Scientist: The target is a DUF3558 domain-containing protein from Nocardia: MGQRAKVGAATVLAGALLAGSGCDATTSGSAAPATTADAAAATEALWDPCTQISDDVLRQVRVDPATRDNTISGVANVEGWKLCSWHNKASRWDYTLGVWSTTYTVEELRKDANNVEFKDVSVTGRSGVQFRKAHDSHDSVCYLGFPFSNGTIEISVFNSAASDLGQDPCRTASAAADVLVAQLPK

The starting binder is a nanobody: QVQLQESGGGLVQAGGSLRLSCTYSGQIFMYYLLGWFRQAPGKERETVATISWSGSSPQYADAVKGRFTISRDNAKDTVYLEMNSLKPEDTAVYYCASIDIHAATESSLNWGQGTQVTVSS

Computed backbone of the complex, before any changes:
């Protein structure tokens, strides 16, 4: 009975074996330094959204390629993540589109209490999830997550607080995903 | 949610040193920073220092650069702030915080209870 319930988790752990998550006692004799080095190697192996999406595709998803940014609030080189973002226009933008590559699986992301309102979705035949952040009192952010061999690819939309456009970030994210999913690794 | 508990505050003379500790419980994800913030009376809370999960990229406010050192020990679930060459201007309540850098909203920050540091002239 319980063995079949753990098959999905085993698939997730297989993708994370290089990251050293889970049962360190069976695979590693040095937890902290090996775990940090394993995380860095796994991060380097991630698909890079900042270099792998063409300007033509970016224009199709209604963002300005010149607004490319690979930091989050000035933070770069986050372990387990490669990220890229764009605004829909160069100034006074309405939203920011993010594309994230992470070693975390969807199941691991569910364990963060700050990630809430998970729903199963399918976008152009690719299965994934939709989720939001806790305490997002203005419903301004939405994430789509799609499993792949090294973890999860995310597509996010962050509405600007200054915009009067009033659009649902999940609808914007789904529209972008309709184009982007064909570009994403498997 | 991550629970954060600061310790190590107290009264110290100018030029002296203190080490603050912050123990955390709950799961810390690699996309969270840990940091120290401070609030002096009548002032807004300000960033003092932040550190990534690996400890490889500490960041410091200009006012403390060269005097303070942030570090973390993931085996002990603890982040430290070594404060040297303390000045009366460093008098504040010091808060440990976790920062969800994956979030773009007010949900990014989670705070401890704070510990008082008082630097006498």
């Amino acid at each position: 009975m319980g063995q079949r319930a753990k098959v999905g988790a085993a698939t997730v752990l297989a993708g994370a074996l290089l990251a050293g998550s889970g049962c360190d006692a069976t695979t590693s004799g040095s937890a902290a330094p090996a775990t940090t080095a394993d995380a860095a190697a796994a991060t380097e192996a991630l698909w890079d959204p900042c270099t792998q999406i063409s300007d033509d595709v970016l224009r199709q998803v209604r963002v300005d390629p010149a607004t490319r940014d690979n930091t989050i609030s000035g933070v770069a080189n986050v372990e387990g993540w490669k990220l890229c973002s764009w605004h829909n226009k160069a100034s006074r933008w309405d939203y920011t589109l993010g594309v994230w590559s992470t070693t975390y699986t969807v199941e691991e992301l569910r364990k963060d209490a700050n990630n809430v309102e998970f729903k199963d979705v399918s976008v152009t035949g690719r299965s994934g999830v939709q989720f939001r952040k806790a305490h997002d009192s203005h419903d301004s952010v939405c994430y789509l997550g799609f499993p792949f061999s090294n973890g999860t690819i995310e597509i996010s939309v962050f509405n600007s607080a200054a915009s009067d456009l009033g659009q649902d970030p999940c609808r914007t994210a789904s529209a972008a995903a309709d184009v982007l999913v064909a570009q994403l690794p498997k | 949610q991550v629970q954060l508990q600061e310790s190590g505050g107290g009264l110290v003379q100018a030029g002296g040193s203190l080490r603050l500790s912050c123990t955390y419980s709950g799961q810390i994800f690699m996309y969270y920073l840990l940091g120290w913030f401070r609030q002096a009376p009548g002032k807004e809370r300000e960033t003092v220092a932040t550190i990534s999960w690996s400890g490889s990229s500490p960041q410091y406010a200009d006012a403390v650069k060269g005097r303070f050192t942030i570090s973390r020990d993931n085996a002990k679930d603890t982040v430290y702030l070594e404060m040297n060459s303390l000045k009366p201007e460093d008098t504040a309540v010091y808060y440990c915080a976790s920062i969800d850098i994956h979030a773009a909203t007010e949900s990014s920050l989670n705070w401890g209870q704070g510990t008082q540091v008082t630097v006498s002239s």

Where do they meet?

Colleague: All the structures, and every gain, loss or tie, are computed estimates rather than measurements. Numbering runs sequentially along each chain, without an antibody scheme. The binder's CDR1 loop lies against target W81, Y104, L109 and D112, while CDR2 meets the acidic target E79. CDR3 reaches a mixed patch where target W100, Y143 and F158 offer aromatic surface and K133 and E154 offer charges.

Scientist: What does Y31F/S52D do?

Colleague: Predicted affinity is about unchanged, so the starting design remains the incumbent, our best so far. In CDR1, phenylalanine keeps tyrosine's packing but lacks the hydroxyl that bonds to target D112. In CDR2, aspartate puts a negative charge near target E79. Both look costly, and although the binder sits differently, the contacts don't explain the tie.

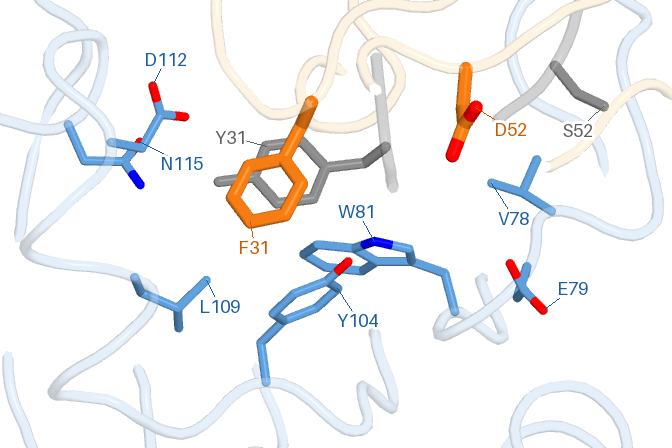
Y31F/S52D near target E79, W81, Y104 and D112, with old side chains gray, new ones orange and target residues blue. Each close-up shows one of several predicted models, with close polar atoms joined by dashes; some don't hold up in repeat predictions, and the text doesn't count them.

Scientist: And F29L/I101V?

Colleague: Predicted affinity falls. Binder F29 in CDR1 rests against target Y104, K111 and D112, whereas leucine reaches only D112. In CDR3, valine keeps target V78 but loses I72. Smaller side chains probably cover too little surface here, though either mutation could be responsible.

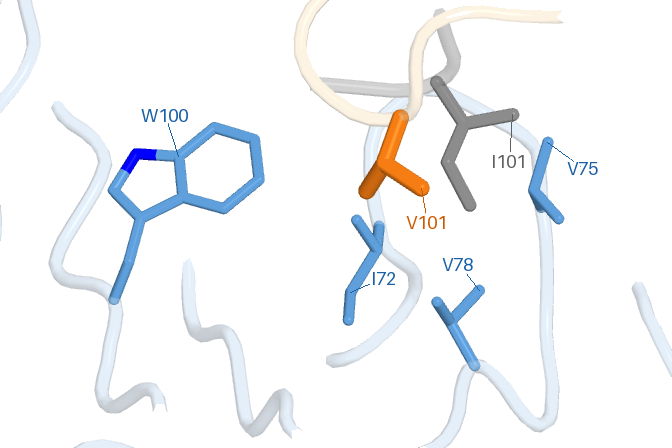
I101V beside target I72, V75, V78 and W100.

Scientist: How does Y31L/H102L fare?

Colleague: It is predicted to roughly match the incumbent, which stays. Binder L31 preserves the packing without the hydrogen bond to target D112. Binder L102 stays among the target's aromatic rings but loses histidine's bonds to target K133 and E154. The binder shifts, and new contacts, including binder S56 bonding to target E79, may compensate.

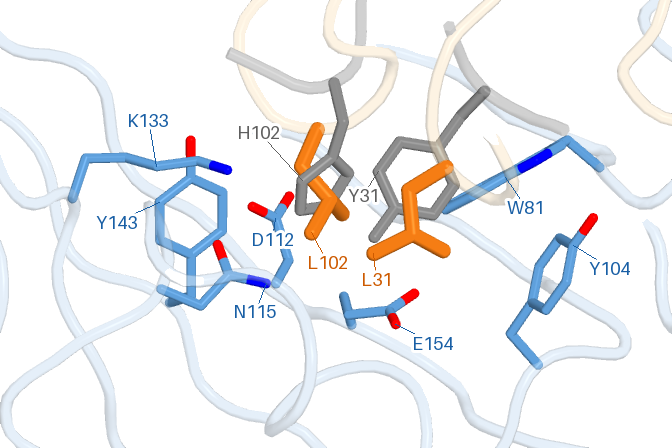
Y31L/H102L among target W81, D112, K133, Y143 and E154.

Scientist: What about Y31R/I101G?

Colleague: This mutant is predicted to destabilize the complex greatly, and it cannot be placed reliably on the target. Arginine replaces a well-packed ring with a charge, while glycine removes the side chain that meets target I72 and V78. Disrupted hydrophobic packing is a plausible cause.

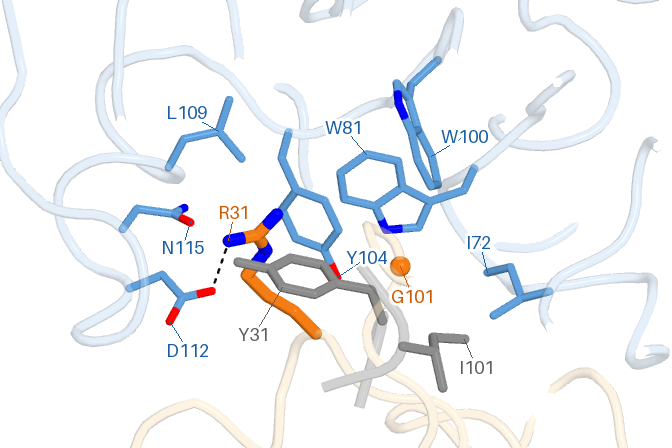
Y31R/I101G with target I72, W81, Y104 and D112.

Scientist: What happens with D100W/T105Q in CDR3?

Colleague: Predicted affinity falls sharply, leaving the binding geometry uncertain. Binder D100, though close to the like-charged target D112, forms a salt bridge with target K133 and a hydrogen bond with N114. Bulky, neutral tryptophan cannot supply that bridge. Binder T105 only grazes target V141, so I suspect position 100, but cannot separate the two.

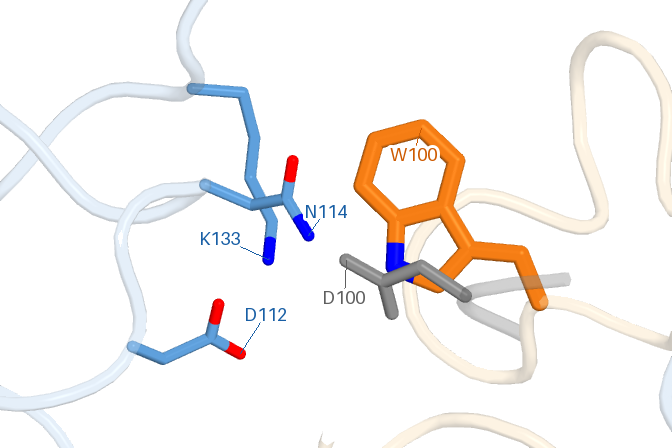
D100W with target D112, N114 and K133.

Scientist: And S54G/D100T?

Colleague: Again there is a large predicted loss, with no dependable placement. Glycine removes the CDR2 hydroxyl that bonds to target E79, and threonine removes the charge facing target K133. Since threonine is small, both D100 mutants may suffer from the missing salt bridge, though each carries a second mutation.

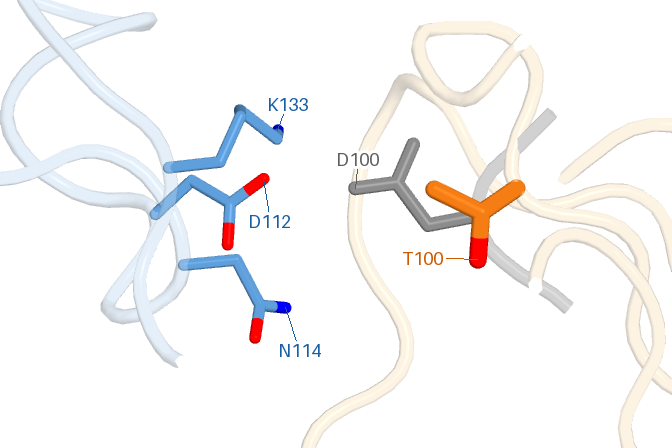
D100T with target D112, N114 and K133.

Scientist: How about Y31G/W53F?

Colleague: The pair is predicted to destabilize the complex. Glycine offers a backbone hydrogen bond to target D112 but none of tyrosine's packing. In CDR2, tryptophan's contacts with target A39 and E79 give way to a glancing touch on Y104. The binder moves, and its Y32 also loses target D112, suggesting that these large side chains help seat their neighbors.

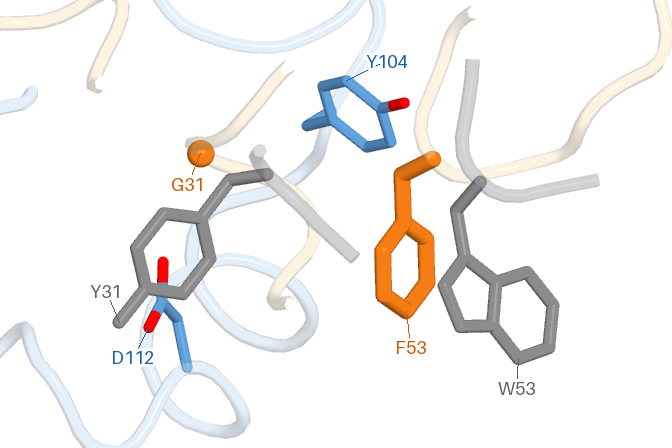
Y31G/W53F near target Y104 and D112, with the old binder overlaid on the new pose.

Scientist: What does H102R/T105H give?

Colleague: A fall in predicted affinity. Binder H102 nestles among target W81, W100, F131 and Y143 while bonding to K133 and E154. Arginine keeps target Y143 and bonds to N115, but brings positive charge near K133. That repulsion and the lost packing probably outweigh binder H105's new contact with target F158 in the shifted complex.

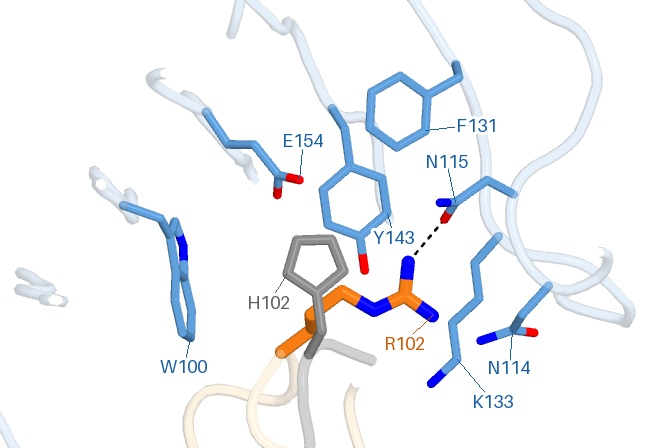
H102R among target W100, N115, K133, Y143 and E154.

Scientist: And S52Y/S107G?

Colleague: Predicted affinity falls here too. Tyrosine leans on target E79, which serine only brushes, and glycine gives up CDR3's faint contact with target H135. The binder shifts, but these contacts offer no clear explanation.

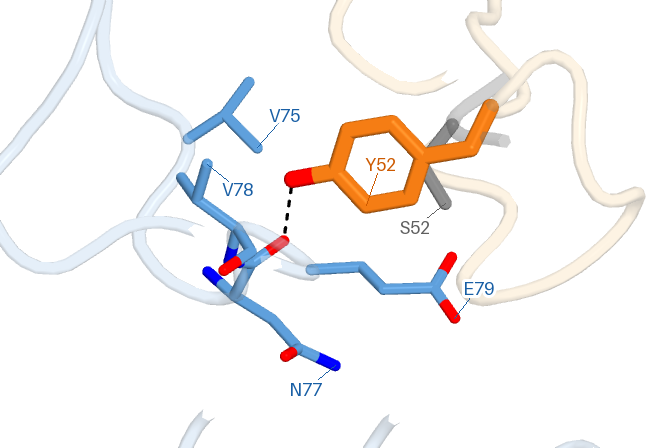
S52Y beside target V75, N77, V78 and E79.

Scientist: What about F29L/S54K?

Colleague: The prediction is a less stable complex. Leucine again loses target Y104 and K111. Lysine might seem a natural partner for target E79, yet it lies against Y104 instead, forfeiting serine's hydrogen bonds. As the binder resettles, its Y31 and Y32 also lose their bonds to target D112, which likely adds to the cost.

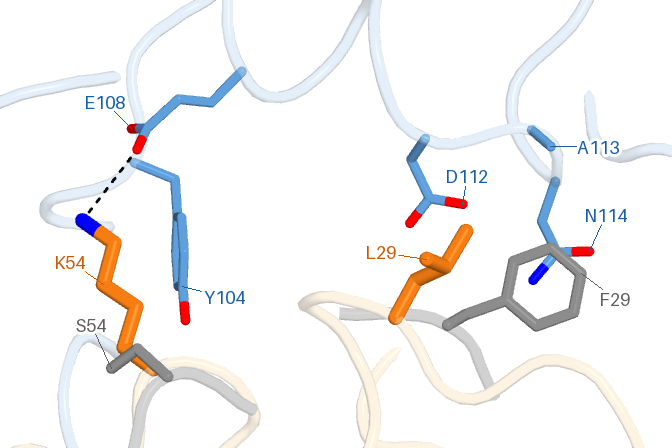
F29L/S54K near target Y104, E108 and D112, with the old binder overlaid on the new pose.

Scientist: How does L33F/S56T do?

Colleague: Predicted affinity falls steeply. In CDR1, position 33 goes from skimming target V75 to resting on V78. In CDR2, position 56 trades slight contact with target E79 for packing against T36. The binder moves, but nothing in these contacts accounts for so large a loss.

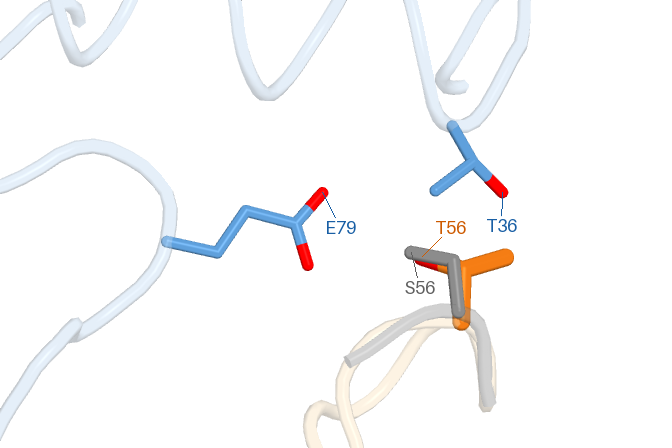
S56T near target T36 and E79, with the old binder overlaid on the new pose.

Scientist: And A104R/L109Y, in the binder's CDR3?

Colleague: This mutant is predicted to stabilize the complex and becomes the incumbent. Arginine lies against target F158, as alanine does, and tyrosine just reaches target S73 where leucine has no lasting contact. The gain may come from the accompanying shift: binder M30 meets target E108, binder L33 meets target V78, and binder S56 bonds to target E79. Neither mutation can be credited alone.

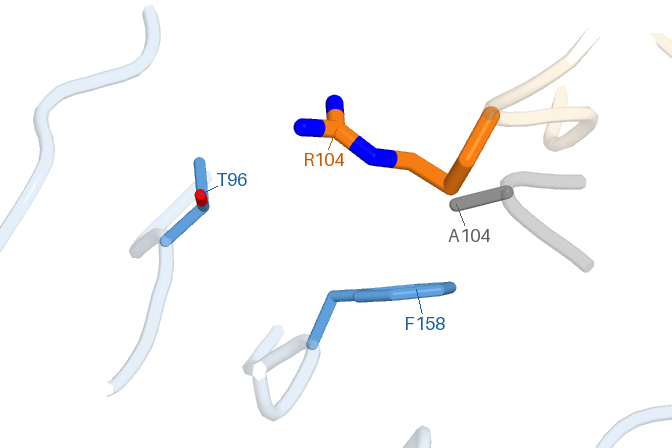
A104R beside target T96 and F158.

Scientist: On that background, what does S54G/S57A do?

Colleague: It lowers predicted affinity. Binder S54's side-chain hydrogen bond to target E79 is replaced by a backbone one, while position 57 has no consistent partner either way. The hydroxyl may hold the carboxylate better, or glycine may loosen CDR2.

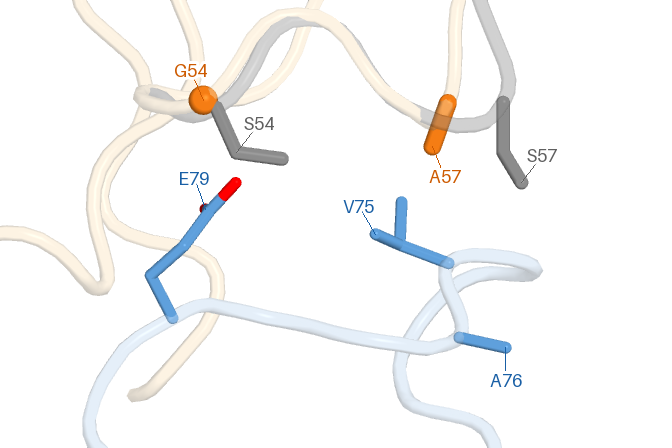
S54G/S57A near target V75, A76 and E79, with the old binder overlaid on the new pose.

Scientist: What about I99W/I101V?

Colleague: Predicted affinity rises, so both CDR3 mutations join the incumbent. Tryptophan lightly touches target S73, where isoleucine has no regular partner. Valine keeps target W81 but gives up I72 and V78. Elsewhere, binder H102 loses target F131, while binder Q59 gains a hydrogen bond to the backbone of target N77. That bond may help, but the local packing doesn't explain the gain. I101V also appears in an earlier, weaker mutant, so valine is not necessarily helpful itself.

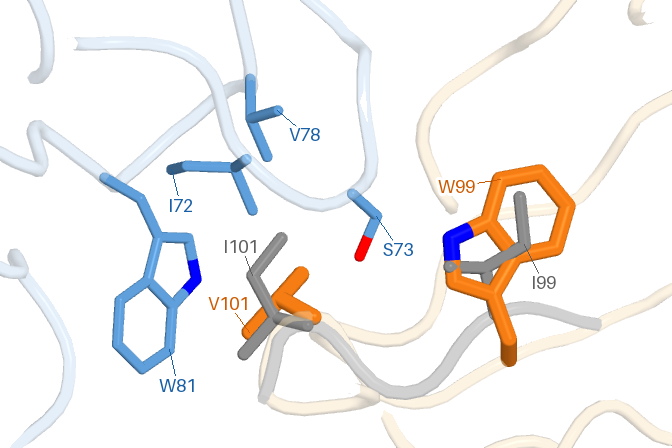
I99W/I101V beside target I72, S73, V78 and W81.

Scientist: And S56R/S57T?

Colleague: These are predicted to destabilize the complex. Arginine lies against target T36, giving up serine's bond to E79, and threonine merely brushes target N77. The binder shifts, losing the bonds from its S52 to target E79 and its Q59 to target N77. Added packing by binder V101 apparently cannot make up for them.

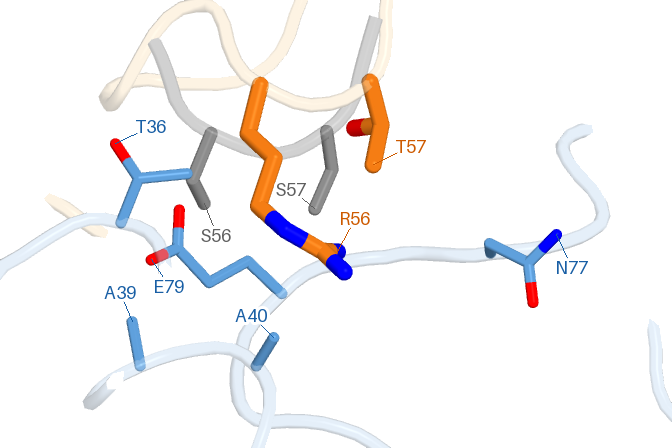
S56R/S57T near target T36, A39, N77 and E79.

Scientist: How does Y31W/R104A compare?

Colleague: Predicted affinity holds about level, and the incumbent stays. Tryptophan keeps tyrosine's packing and a bond to target D112, adding contact with E108 but losing the bond to N115. Alanine still meets target F158. Arginine may therefore be dispensable, unless the two mutations offset each other.

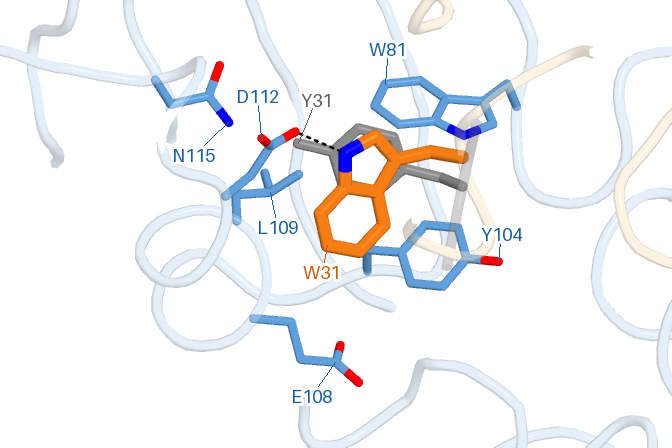
Y31W among target W81, Y104, E108, L109 and D112.

Scientist: Which design is best overall?

Colleague: The one carrying I99W/I101V/A104R/L109Y. Its predicted affinity is far above the starting design's, and its interface is modelled with confidence. Its sequence is: QVQLQESGGGLVQAGGSLRLSCTYSGQIFMYYLLGWFRQAPGKERETVATISWSGSSPQYADAVKGRFTISRDNAKDTVYLEMNSLKPEDTAVYYCASWDVHARTESSYNWGQGTQVTVSS

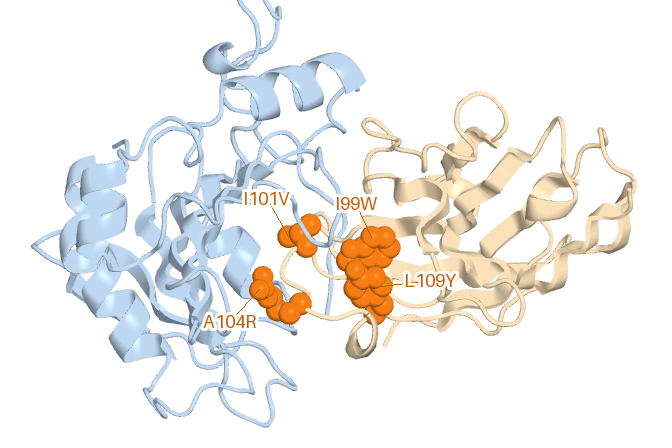
The final complex, with the target pale blue, the binder pale orange and the side chains of I99W/I101V/A104R/L109Y as orange spheres.

Scientist: So what does this target want from a binder?

Colleague: The mutations come in pairs, so preferences at single positions are inferences. In CDR1, the predictions favor phenylalanine at 29, Y32 bonding to target D112, and a substantial hydrophobic side chain at 31 against target W81, Y104 and L109. Tyrosine, phenylalanine, leucine and tryptophan all appear acceptable at 31, whereas mutants with glycine or arginine fare worse.

In CDR2, they favor small hydrogen-bond donors, with binder S52, S54 and S56 surrounding target E79. Lysine at 54 or arginine at 56 fails to pair with that glutamate in the models, so opposite charge alone is not enough.

In CDR3, they favor aspartate at 100 facing target K133, and histidine at 102 among the target's aromatic rings, with leucine apparently tolerated. Binder 101 suits a branched hydrophobic residue, and 104 can reach target F158 with either alanine or arginine. Both predicted gains include a new aromatic residue at the interface edge, at binder 99 or 109 near target S73, along with new contacts elsewhere.

The predictions argue against removing binder D100's charge, placing a positive charge beside target K133, enlarging the serines around target E79, or cutting interface side chains back to glycine.